# Side-chain swaps in a nanobody against a Sphingomonas MmcQ/YjbR protein

The target was an MmcQ/YjbR family DNA-binding protein from Sphingomonas.

Target sequence: MTDFLSRIRDIAMLLPGTTEQGGDGEIHFLVKGSPFLRVSGTSSAIHLCVADEGQEPHWSEVTLSADSDWTLVEDRIARSWELVAPTELLEAGGR

Starting nanobody, numbered sequentially along the chain: QVQLQESGGGLVQPGGSLRLSCAASGTAISSLLMGWYRQAPGKERELVASILLSGRTFYAESVEGRFTISRDNVKNTLYLQMNSLKPEDTAMYYCRDADYNSWGQGTQVTVSS

Predicted starting complex, target first:
Amino acid sequence: MTDFLSRIRDIAMLLPGTTEQGGDGEIHFLVKGSPFLRVSGTSSAIHLCVADEGQEPHWSEVTLSADSDWTLVEDRIARSWELVAPTELLEAGGR
Amino acid sequence: QVQLQESGGGLVQPGGSLRLSCAASGTAISSLLMGWYRQAPGKERELVASILLSGRTFYAESVEGRFTISRDNVKNTLYLQMNSLKPEDTAMYYCRDADYNSWGQGTQVTVSS
């Protein structure tokens, strides 16, 4: 149950240009220096960027559980990366 | 446990093509987060291409439009099709399974005239 962080890290680190930055109580995943995913080290919640059509990206919280649909979680992480990544990476990644 | 074995590397002229294979055993490849990495002499290992559970694919900027990652769930094999090869693509290529942090032995790709 508490091992969801490992799965989140596995997903995030398969997105090009991603680095991990740790700190007290939080792990941040950044694409080319801009954060797109934050995880509390002991929390079942992750924070990622979302945007409605025509709106600026904003942070949103997603709660994880043992019953979470990991394909959906993966998609949300990838979409956050897409909102934050520089255009050069978007031309190279994402399908 | 999963075991990975790469093949398909070799010597090729600039502009040529190669297809790398990564045969997996022990676990169905359809359930794994996988990618291709490369390491040139004196450089750190870098992600080249990845494929998520949904089948979405991602590529490093340096290989965009030239490389294609895919998988065959029946043969339990991951592929990297490499086209329009350049000398800077010369490296040892590795497949990796993130779930078990398993690596293959690597297959050498050398692009030289």
């Amino acid at each position: 149950m508490t091992d969801f962080l490992s799965r989140i890290r596995d997903i995030a680190m398969l997105l090009p240009g991603t680095t991990e930055q740790g700190g007290d109580g939080e792990i941040h995943f950044l694409v080319k220096g801009s954060p797109f995913l934050r995880v509390s080290g002991t929390s079942s919640a992750i924070h990622l960027c979302v945007a409605d059509e025509g709106q600026e990206p904003h942070w949103s919280e997603v709660t994880l559980s043992a019953d979470s649909d990991w394909t959906l979680v993966e998609d949300r992480i990838a979409r956050s990366w897409e909102l934050v990544a520089p255009t050069e990476l978007l031309e190279a990644g994402g399908r | 446990q999963v075991q990975l074995q790469e093949s398909g590397g070799g010597l090729v002229q600039p502009g040529g093509s190669l297809r790398l294979s990564c045969a997996a055993s022990g676990t169905a490849i359809s359930s794994l987060l996988m990618g291709w990495y490369r390491q040139a002499p004196g450089k750190e290992r870098e992600l080249v291409a990845s494929i998520l559970l949904s089948g979405r694919t991602f590529y490093a900027e340096s290989v965009e439009g030239r490389f294609t990652i895919s998988r065959d769930n029946v043969k339990n094999t991951l592929y990297l099709q490499m086209n329009s090869l350049k000398p800077e693509d010369t490296a040892m290529y590795y497949c990796r399974d993130a779930d078990y942090n398993s690596w293959g032995q690597g297959t050498q790709v050398t692009v030289s005239s």

All structures and outcomes described here were computed predictions, and none was tested by experiment.

## 1. Ser50Tyr

Introducing Ser50Tyr was predicted to lower binding sharply relative to the starting design, which served as the first reference. The binder's Ser50, in CDR2, had rested against target Leu14 and hydrogen-bonded to its backbone. With tyrosine there, no reliable binding pose emerged. The ring probably needed more room than the site offered and carried its hydroxyl too far out to keep the bond.

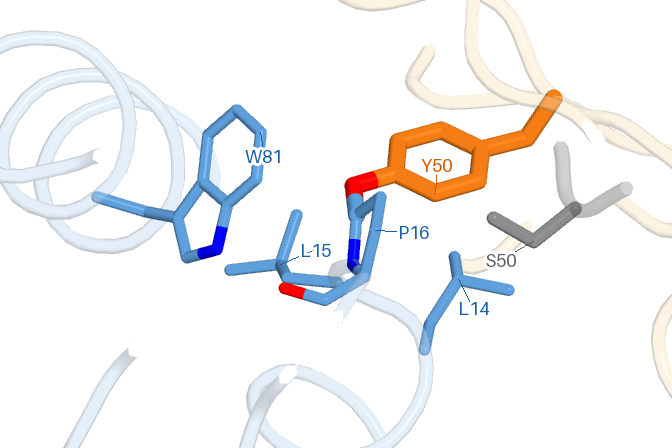
Ser50Tyr near target Leu14, Leu15, Pro16 and Trp81, with the old side chain gray, the new one orange and target residues blue. Here and below, any dashes link polar atoms that lie close in one sampled model; the discussion ignores those that don't recur across predictions.

## 2. Leu52Ile and Phe58Arg

The Leu52Ile/Phe58Arg mutant looked, in prediction, like a much worse binder than the reference. In CDR2, Leu52 had touched target Leu14 and Glu74, while Phe58 had lain against target Leu15, Pro16, Trp81, Gly93 and Gly94. The mutant could not be placed with confidence. A charged arginine seemed ill suited to that largely nonpolar patch, although the altered branching at position 52 may also have mattered.

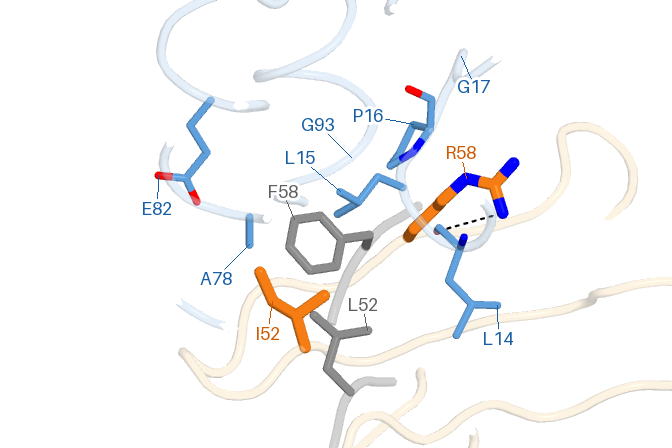
Leu52Ile and Phe58Arg near target Leu14, Leu15, Pro16 and Gly93.

## 3. Arg56Tyr and Thr57Gln

With Arg56Tyr and Thr57Gln, the computed affinity was lower than that of the reference. Arg56 in CDR2 had formed salt bridges with target Asp75 and Glu82, despite the nearby positive charge of target Arg79. Tyrosine kept only a hydrogen bond and packing with Asp75.

The backbone of the binder's Thr57 had hydrogen-bonded to that of target Gly94 and Arg95, whereas glutamine merely grazed this loop. A salt bridge from Asp99 in CDR3 to target Arg7 also disappeared. Any of these losses could have contributed.

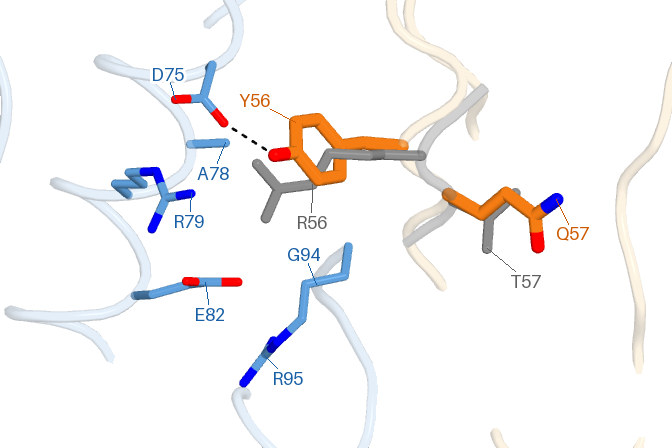
Arg56Tyr and Thr57Gln near target Asp75, Glu82, Gly94 and Arg95.

## 4. Leu52Glu and Thr57Asn

Introducing Leu52Glu and Thr57Asn was expected to weaken binding greatly, and no dependable pose was found. The first swap put a carboxylate where the binder's leucine had met target Leu14 and Glu74, plausibly trading nonpolar contact for charge repulsion. The second may have disturbed the backbone pairing with target Gly94 and Arg95, but their effects could not be separated.

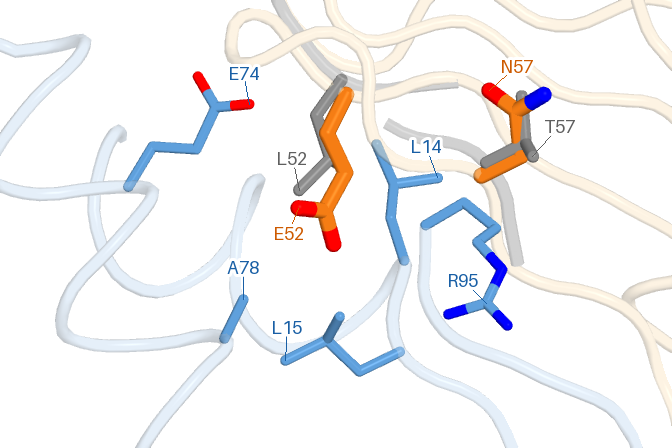
Leu52Glu and Thr57Asn near target Leu14, Glu74 and Arg95, with the mutant laid onto the reference pose.

## 5. Ser54Asp and Arg56Ile

The Ser54Asp/Arg56Ile mutant was modelled as a far poorer binder than the reference, with no convincing placement on the target. The backbone of Ser54 in CDR2 had hydrogen-bonded to target Glu74, and Arg56 had paired with target Asp75 and Glu82. Together the swaps added a negative charge and removed a positive one opposite these acids, which probably made the surfaces less compatible.

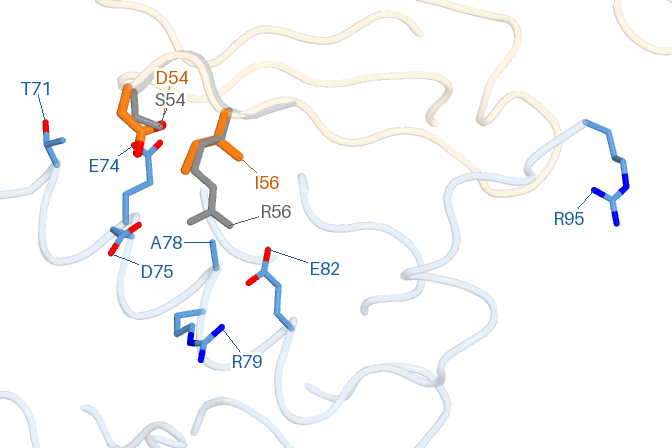
Ser54Asp and Arg56Ile near target Glu74, Asp75 and Glu82.

## 6. Leu33Ser and Leu52Glu

Predicted affinity fell far below that of the reference with Leu33Ser and Leu52Glu. Leu33 in CDR1 had packed against target Asp10, Ile11 and Leu14, and the binder's Leu52 had also covered Leu14. The mutant's pose was uncertain. Replacing both leucines with polar residues presumably stripped away much of the hydrophobic contact with this helix.

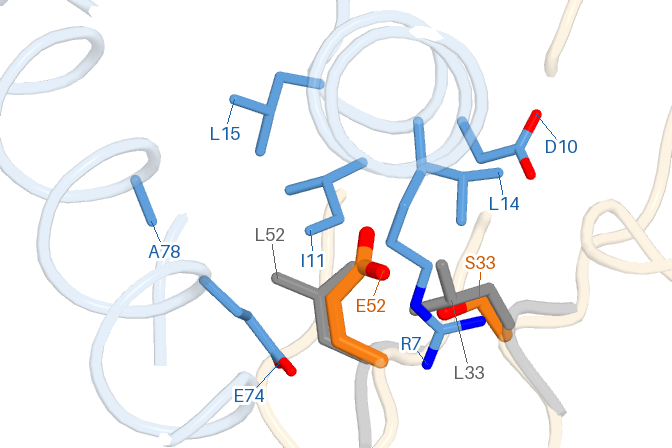
Leu33Ser and Leu52Glu near target Asp10, Ile11, Leu14 and Glu74, with the mutant laid onto the reference pose.

## 7. Leu52Asn

Introducing Leu52Asn alone was predicted to lower binding. Asparagine still touched target Glu74 but no longer reached target Leu14, and the binder's Ser54 lost its backbone hydrogen bond to Glu74. A new contact between binder Phe58 and target Ala78 did not make up the difference. Leucine thus appeared both to supply nonpolar contact and to help seat the CDR2 loop.

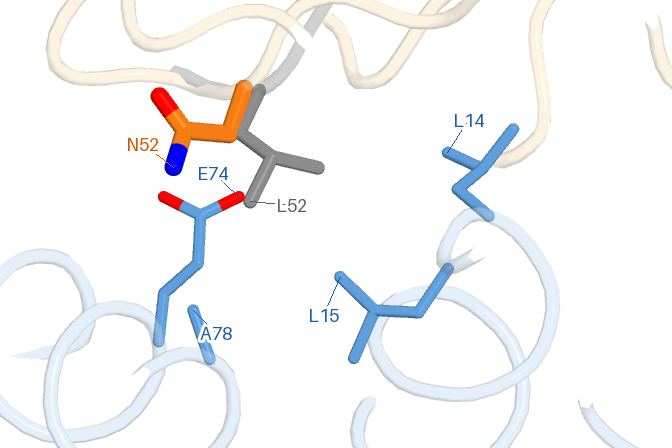
Leu52Asn near target Leu14, Glu74 and Ala78.

## 8. Leu53Ile and Tyr59Ser

The Leu53Ile/Tyr59Ser mutant looked like a better binder in the prediction and became the reference, with both CDR2 swaps carried forward. Isoleucine kept the backbone hydrogen bond that Leu53 had made to target Glu74. The binder's Tyr59 had only brushed target Pro16, Ala92 and Gly93, whereas the smaller serine hydrogen-bonded to the backbone of Ala92.

That bond may have helped, though neither swap was tested alone. The gain came despite lost contacts from binder Phe58 to target Gly93 and from framework Glu64 to target Ala92, and the loss of the salt bridge from binder Asp99 to target Arg7.

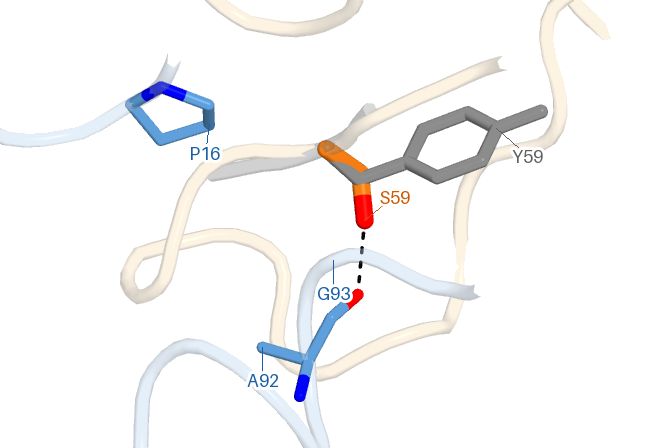
Tyr59Ser near target Pro16, Ala92 and Gly93.

## 9. Ser50Tyr and Thr57Phe

With Ser50Tyr and Thr57Phe, the modelled affinity was much lower than that of the new reference, and the pose was unresolved. The binder's Thr57 by now made only glancing contact with target Gly94 and Arg95, but Ser50 still held the backbone of target Leu14. Since Ser50Tyr had been severely disruptive alone, this mutant said little about phenylalanine at position 57.

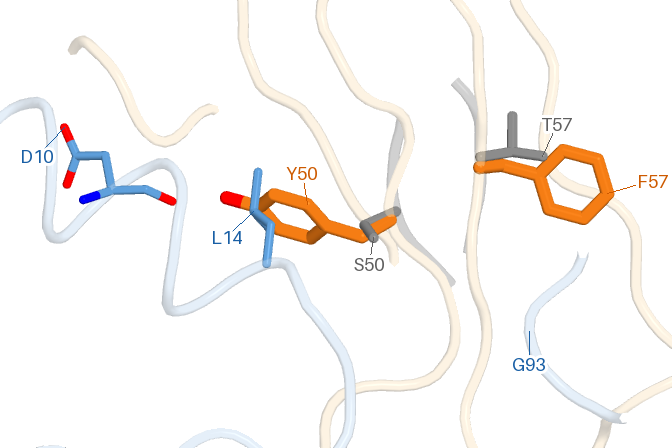
Ser50Tyr and Thr57Phe near target Asp10, Leu14 and Gly93, with the mutant laid onto the reference pose.

## 10. Met34Arg and Phe58Leu

Introducing Met34Arg and Phe58Leu was computed to reduce binding substantially. Position 34 in CDR1 hardly met target Leu14 with either side chain. At binder position 58, leucine retained contact with target Pro16 and Trp81 but lost Leu15.

The binder also lost the Ser54 backbone bond to target Glu74 and the Arg56 salt bridge to target Asp75. New packing, by framework Leu47 on target Pro16 and by Ile53 on Glu74, did not compensate, nor did framework Glu61 moving away from the like charge of target Glu88. Either swap could have unsettled the interface.

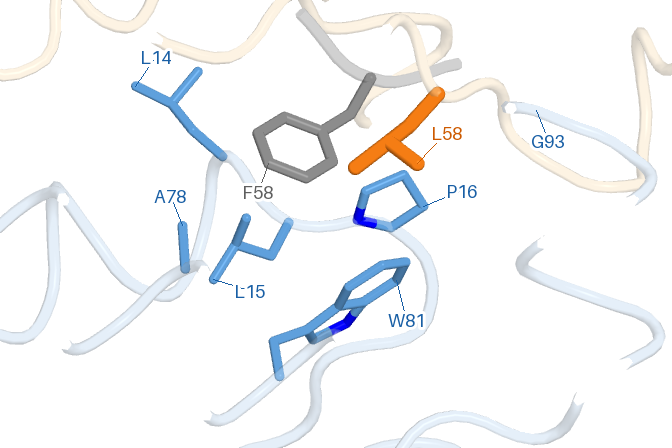
Phe58Leu near target Leu15, Pro16 and Trp81.

## 11. Ser54Tyr

The Ser54Tyr mutant was predicted to be a weaker binder than the reference. The binder's serine had hydrogen-bonded to target Glu74 through both backbone and side chain. Tyrosine gave up these bonds and leaned on target Thr71 instead. A short hydroxyl side chain seemed better matched to the carboxylate than a long aromatic one.

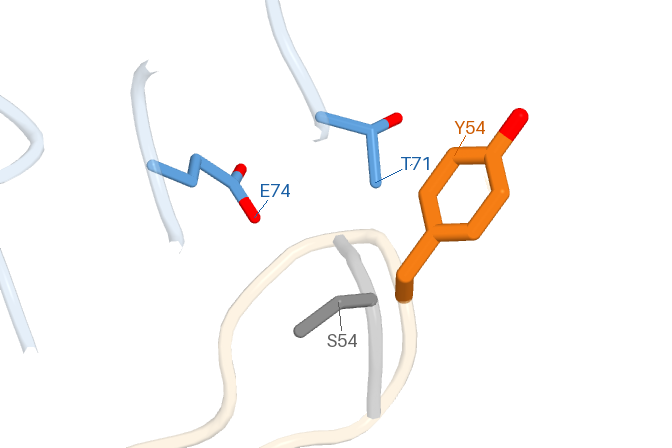
Ser54Tyr near target Thr71 and Glu74.

## 12. Thr57Tyr and Tyr100Ser

Predicted affinity rose above that of the reference with Thr57Tyr and Tyr100Ser, and both swaps were kept. Where the binder's threonine had skimmed the target's terminal residues, Tyr57 packed against Arg95 and made a backbone-to-backbone hydrogen bond with it. Binder Arg56 gained contact with target Ala78, while Ser59 lost its bond to target Ala92.

Position 100 in CDR3 had no persistent target contact before or after. Tyr57 was therefore the more obvious candidate for the gain, but an indirect effect of Ser100 could not be excluded.

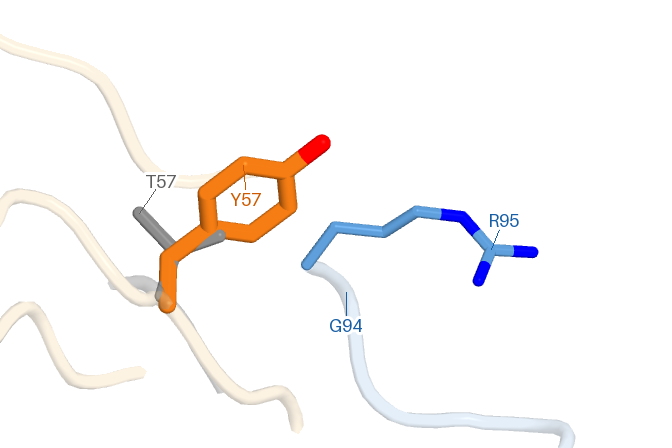
Thr57Tyr near target Gly94 and Arg95.

## 13. Phe58Leu

Introducing Phe58Leu alone was predicted to lower binding steeply. Leucine touched the same target residues as phenylalanine, namely Leu15, Pro16 and Trp81, and the binder's Ser59 even recovered its bond to target Ala92. The contacts did not explain the drop. A broad, flat ring may have fitted against proline and tryptophan more closely than a branched aliphatic chain could.

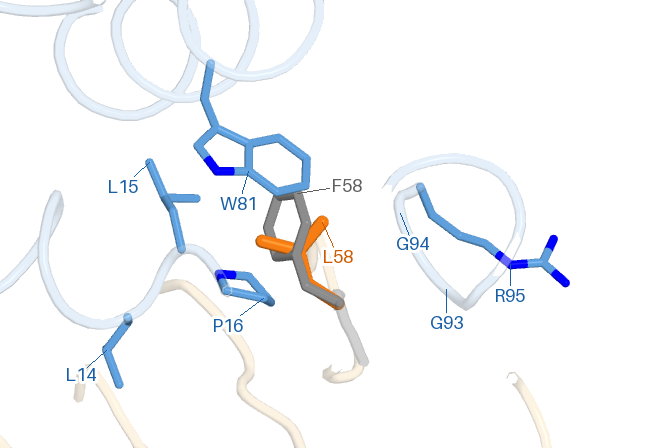
Phe58Leu near target Leu15, Pro16 and Trp81.

## 14. Asp99Gly

The Asp99Gly mutant was modelled as a better binder and replaced the reference. Asp99 in CDR3 had already lost its salt bridge to target Arg7 but remained close to the negative charge of target Asp10. Glycine scarcely touched Asp10. The benefit probably came from removing repulsion, although added loop flexibility may have played a part.

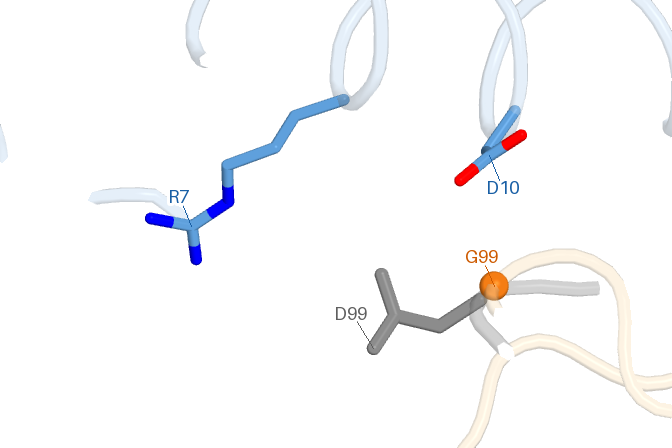
Asp99Gly near target Arg7 and Asp10.

## 15. Ser50Ala and Phe58Ile

With Ser50Ala and Phe58Ile, the expected affinity was far below that of the reference, and no trustworthy pose was obtained. Alanine lacked the hydroxyl with which the binder's Ser50 had bonded to target Leu14. Isoleucine removed the ring that had faced target Leu15, Pro16 and Trp81. Given the result for Phe58Leu, losing that ring might have sufficed, so the cost of alanine remained unknown.

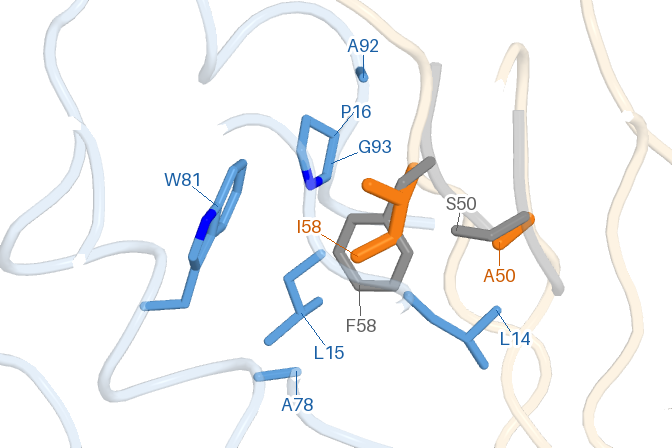
Ser50Ala and Phe58Ile near target Leu14, Leu15, Pro16 and Trp81.

## 16. Ser50Lys and Tyr57Phe

Introducing Ser50Lys and Tyr57Phe was predicted to impair binding severely. The binder adopted a different pose. Lys50 left target Leu14 to form salt bridges with target Glu74 and Asp75 and to touch Ala78. Binder Phe57 lay against target Gly94 and Arg95 without the backbone bond that Tyr57 had made. The long, charged lysine probably could not be housed at the serine site, and its new salt bridges belonged to a less favorable arrangement.

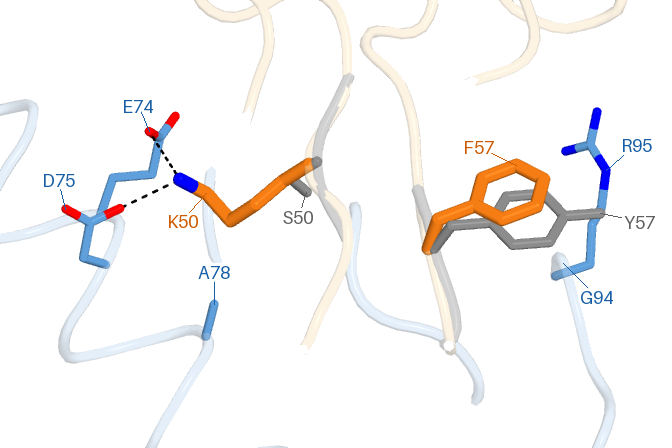
Ser50Lys and Tyr57Phe near target Glu74, Asp75, Gly94 and Arg95, with the old binder laid onto the new pose.

## 17. Leu33Lys and Ser54Tyr

The Leu33Lys/Ser54Tyr mutant looked like a worse binder than the reference in the prediction. Like leucine, Lys33 packed on target Asp10, Ile11 and Leu14, but it formed no salt bridge, and Ala98 in CDR3 lost contact with Asp10. Binder Tyr54 touched and hydrogen-bonded to target Thr71 and kept the backbone bond to target Glu74, yet lacked serine's side-chain bond to that acid. Because Ser54Tyr had been unfavorable alone, lysine's share was unclear.

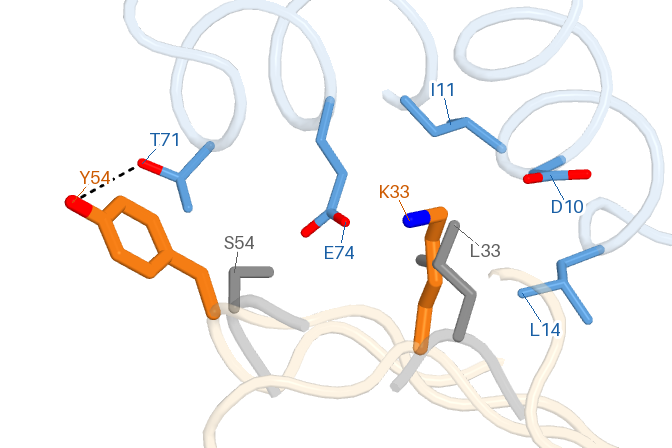
Leu33Lys and Ser54Tyr near target Asp10, Ile11, Leu14, Thr71 and Glu74.

## What the target favored

The best design was mutant 14, which carried Leu53Ile, Thr57Tyr, Tyr59Ser, Asp99Gly and Tyr100Ser. It was predicted to bind far better than the starting nanobody, through a confidently modelled interface.

Final sequence: QVQLQESGGGLVQPGGSLRLSCAASGTAISSLLMGWYRQAPGKERELVASILISGRYFSAESVEGRFTISRDNVKNTLYLQMNSLKPEDTAMYYCRDAGSNSWGQGTQVTVSS

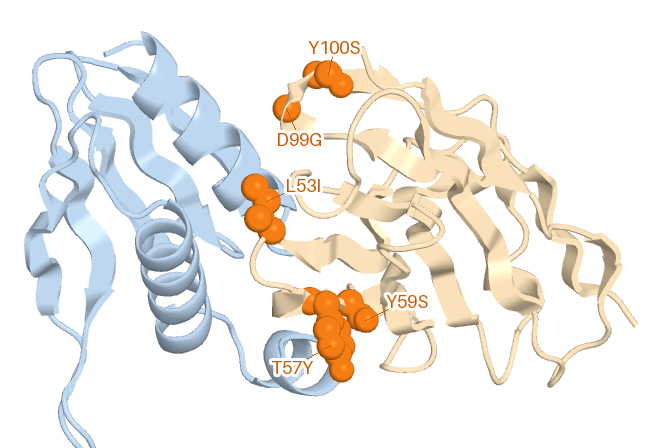
The final complex, with the target pale blue, the binder pale orange and side chains that differ from the start shown as orange spheres.

The predictions favored a nonpolar surround for target Leu14, supplied by binder Leu33, Leu47 and Leu52, with a small Ser50 hydrogen-bonding to its backbone. Beside this, they favored the aromatic Phe58 against target Leu15, Pro16 and Trp81. Single swaps supported Ser50, Leu52 and Phe58 most directly.

Along the target's acidic helix, the preferred designs bonded to Glu74 through the backbones of binder Ile53 and Ser54 and the Ser54 hydroxyl, and offered a positive Arg56 to target Asp75 and Glu82. At the edges, binder Tyr57 paired with target Arg95, framework Glu61 formed a salt bridge with target Lys32, and Ala98 met target Asp10, with an uncharged glycine preferred to aspartate at binder position 99.

The predictions argued against bulky residues at binder positions 50 and 54, polar ones at 52, loss of the ring at 58, and negative charge facing the target's acids. Removing the charge at binder position 56 also appeared unfavorable, although it was only tested alongside other swaps.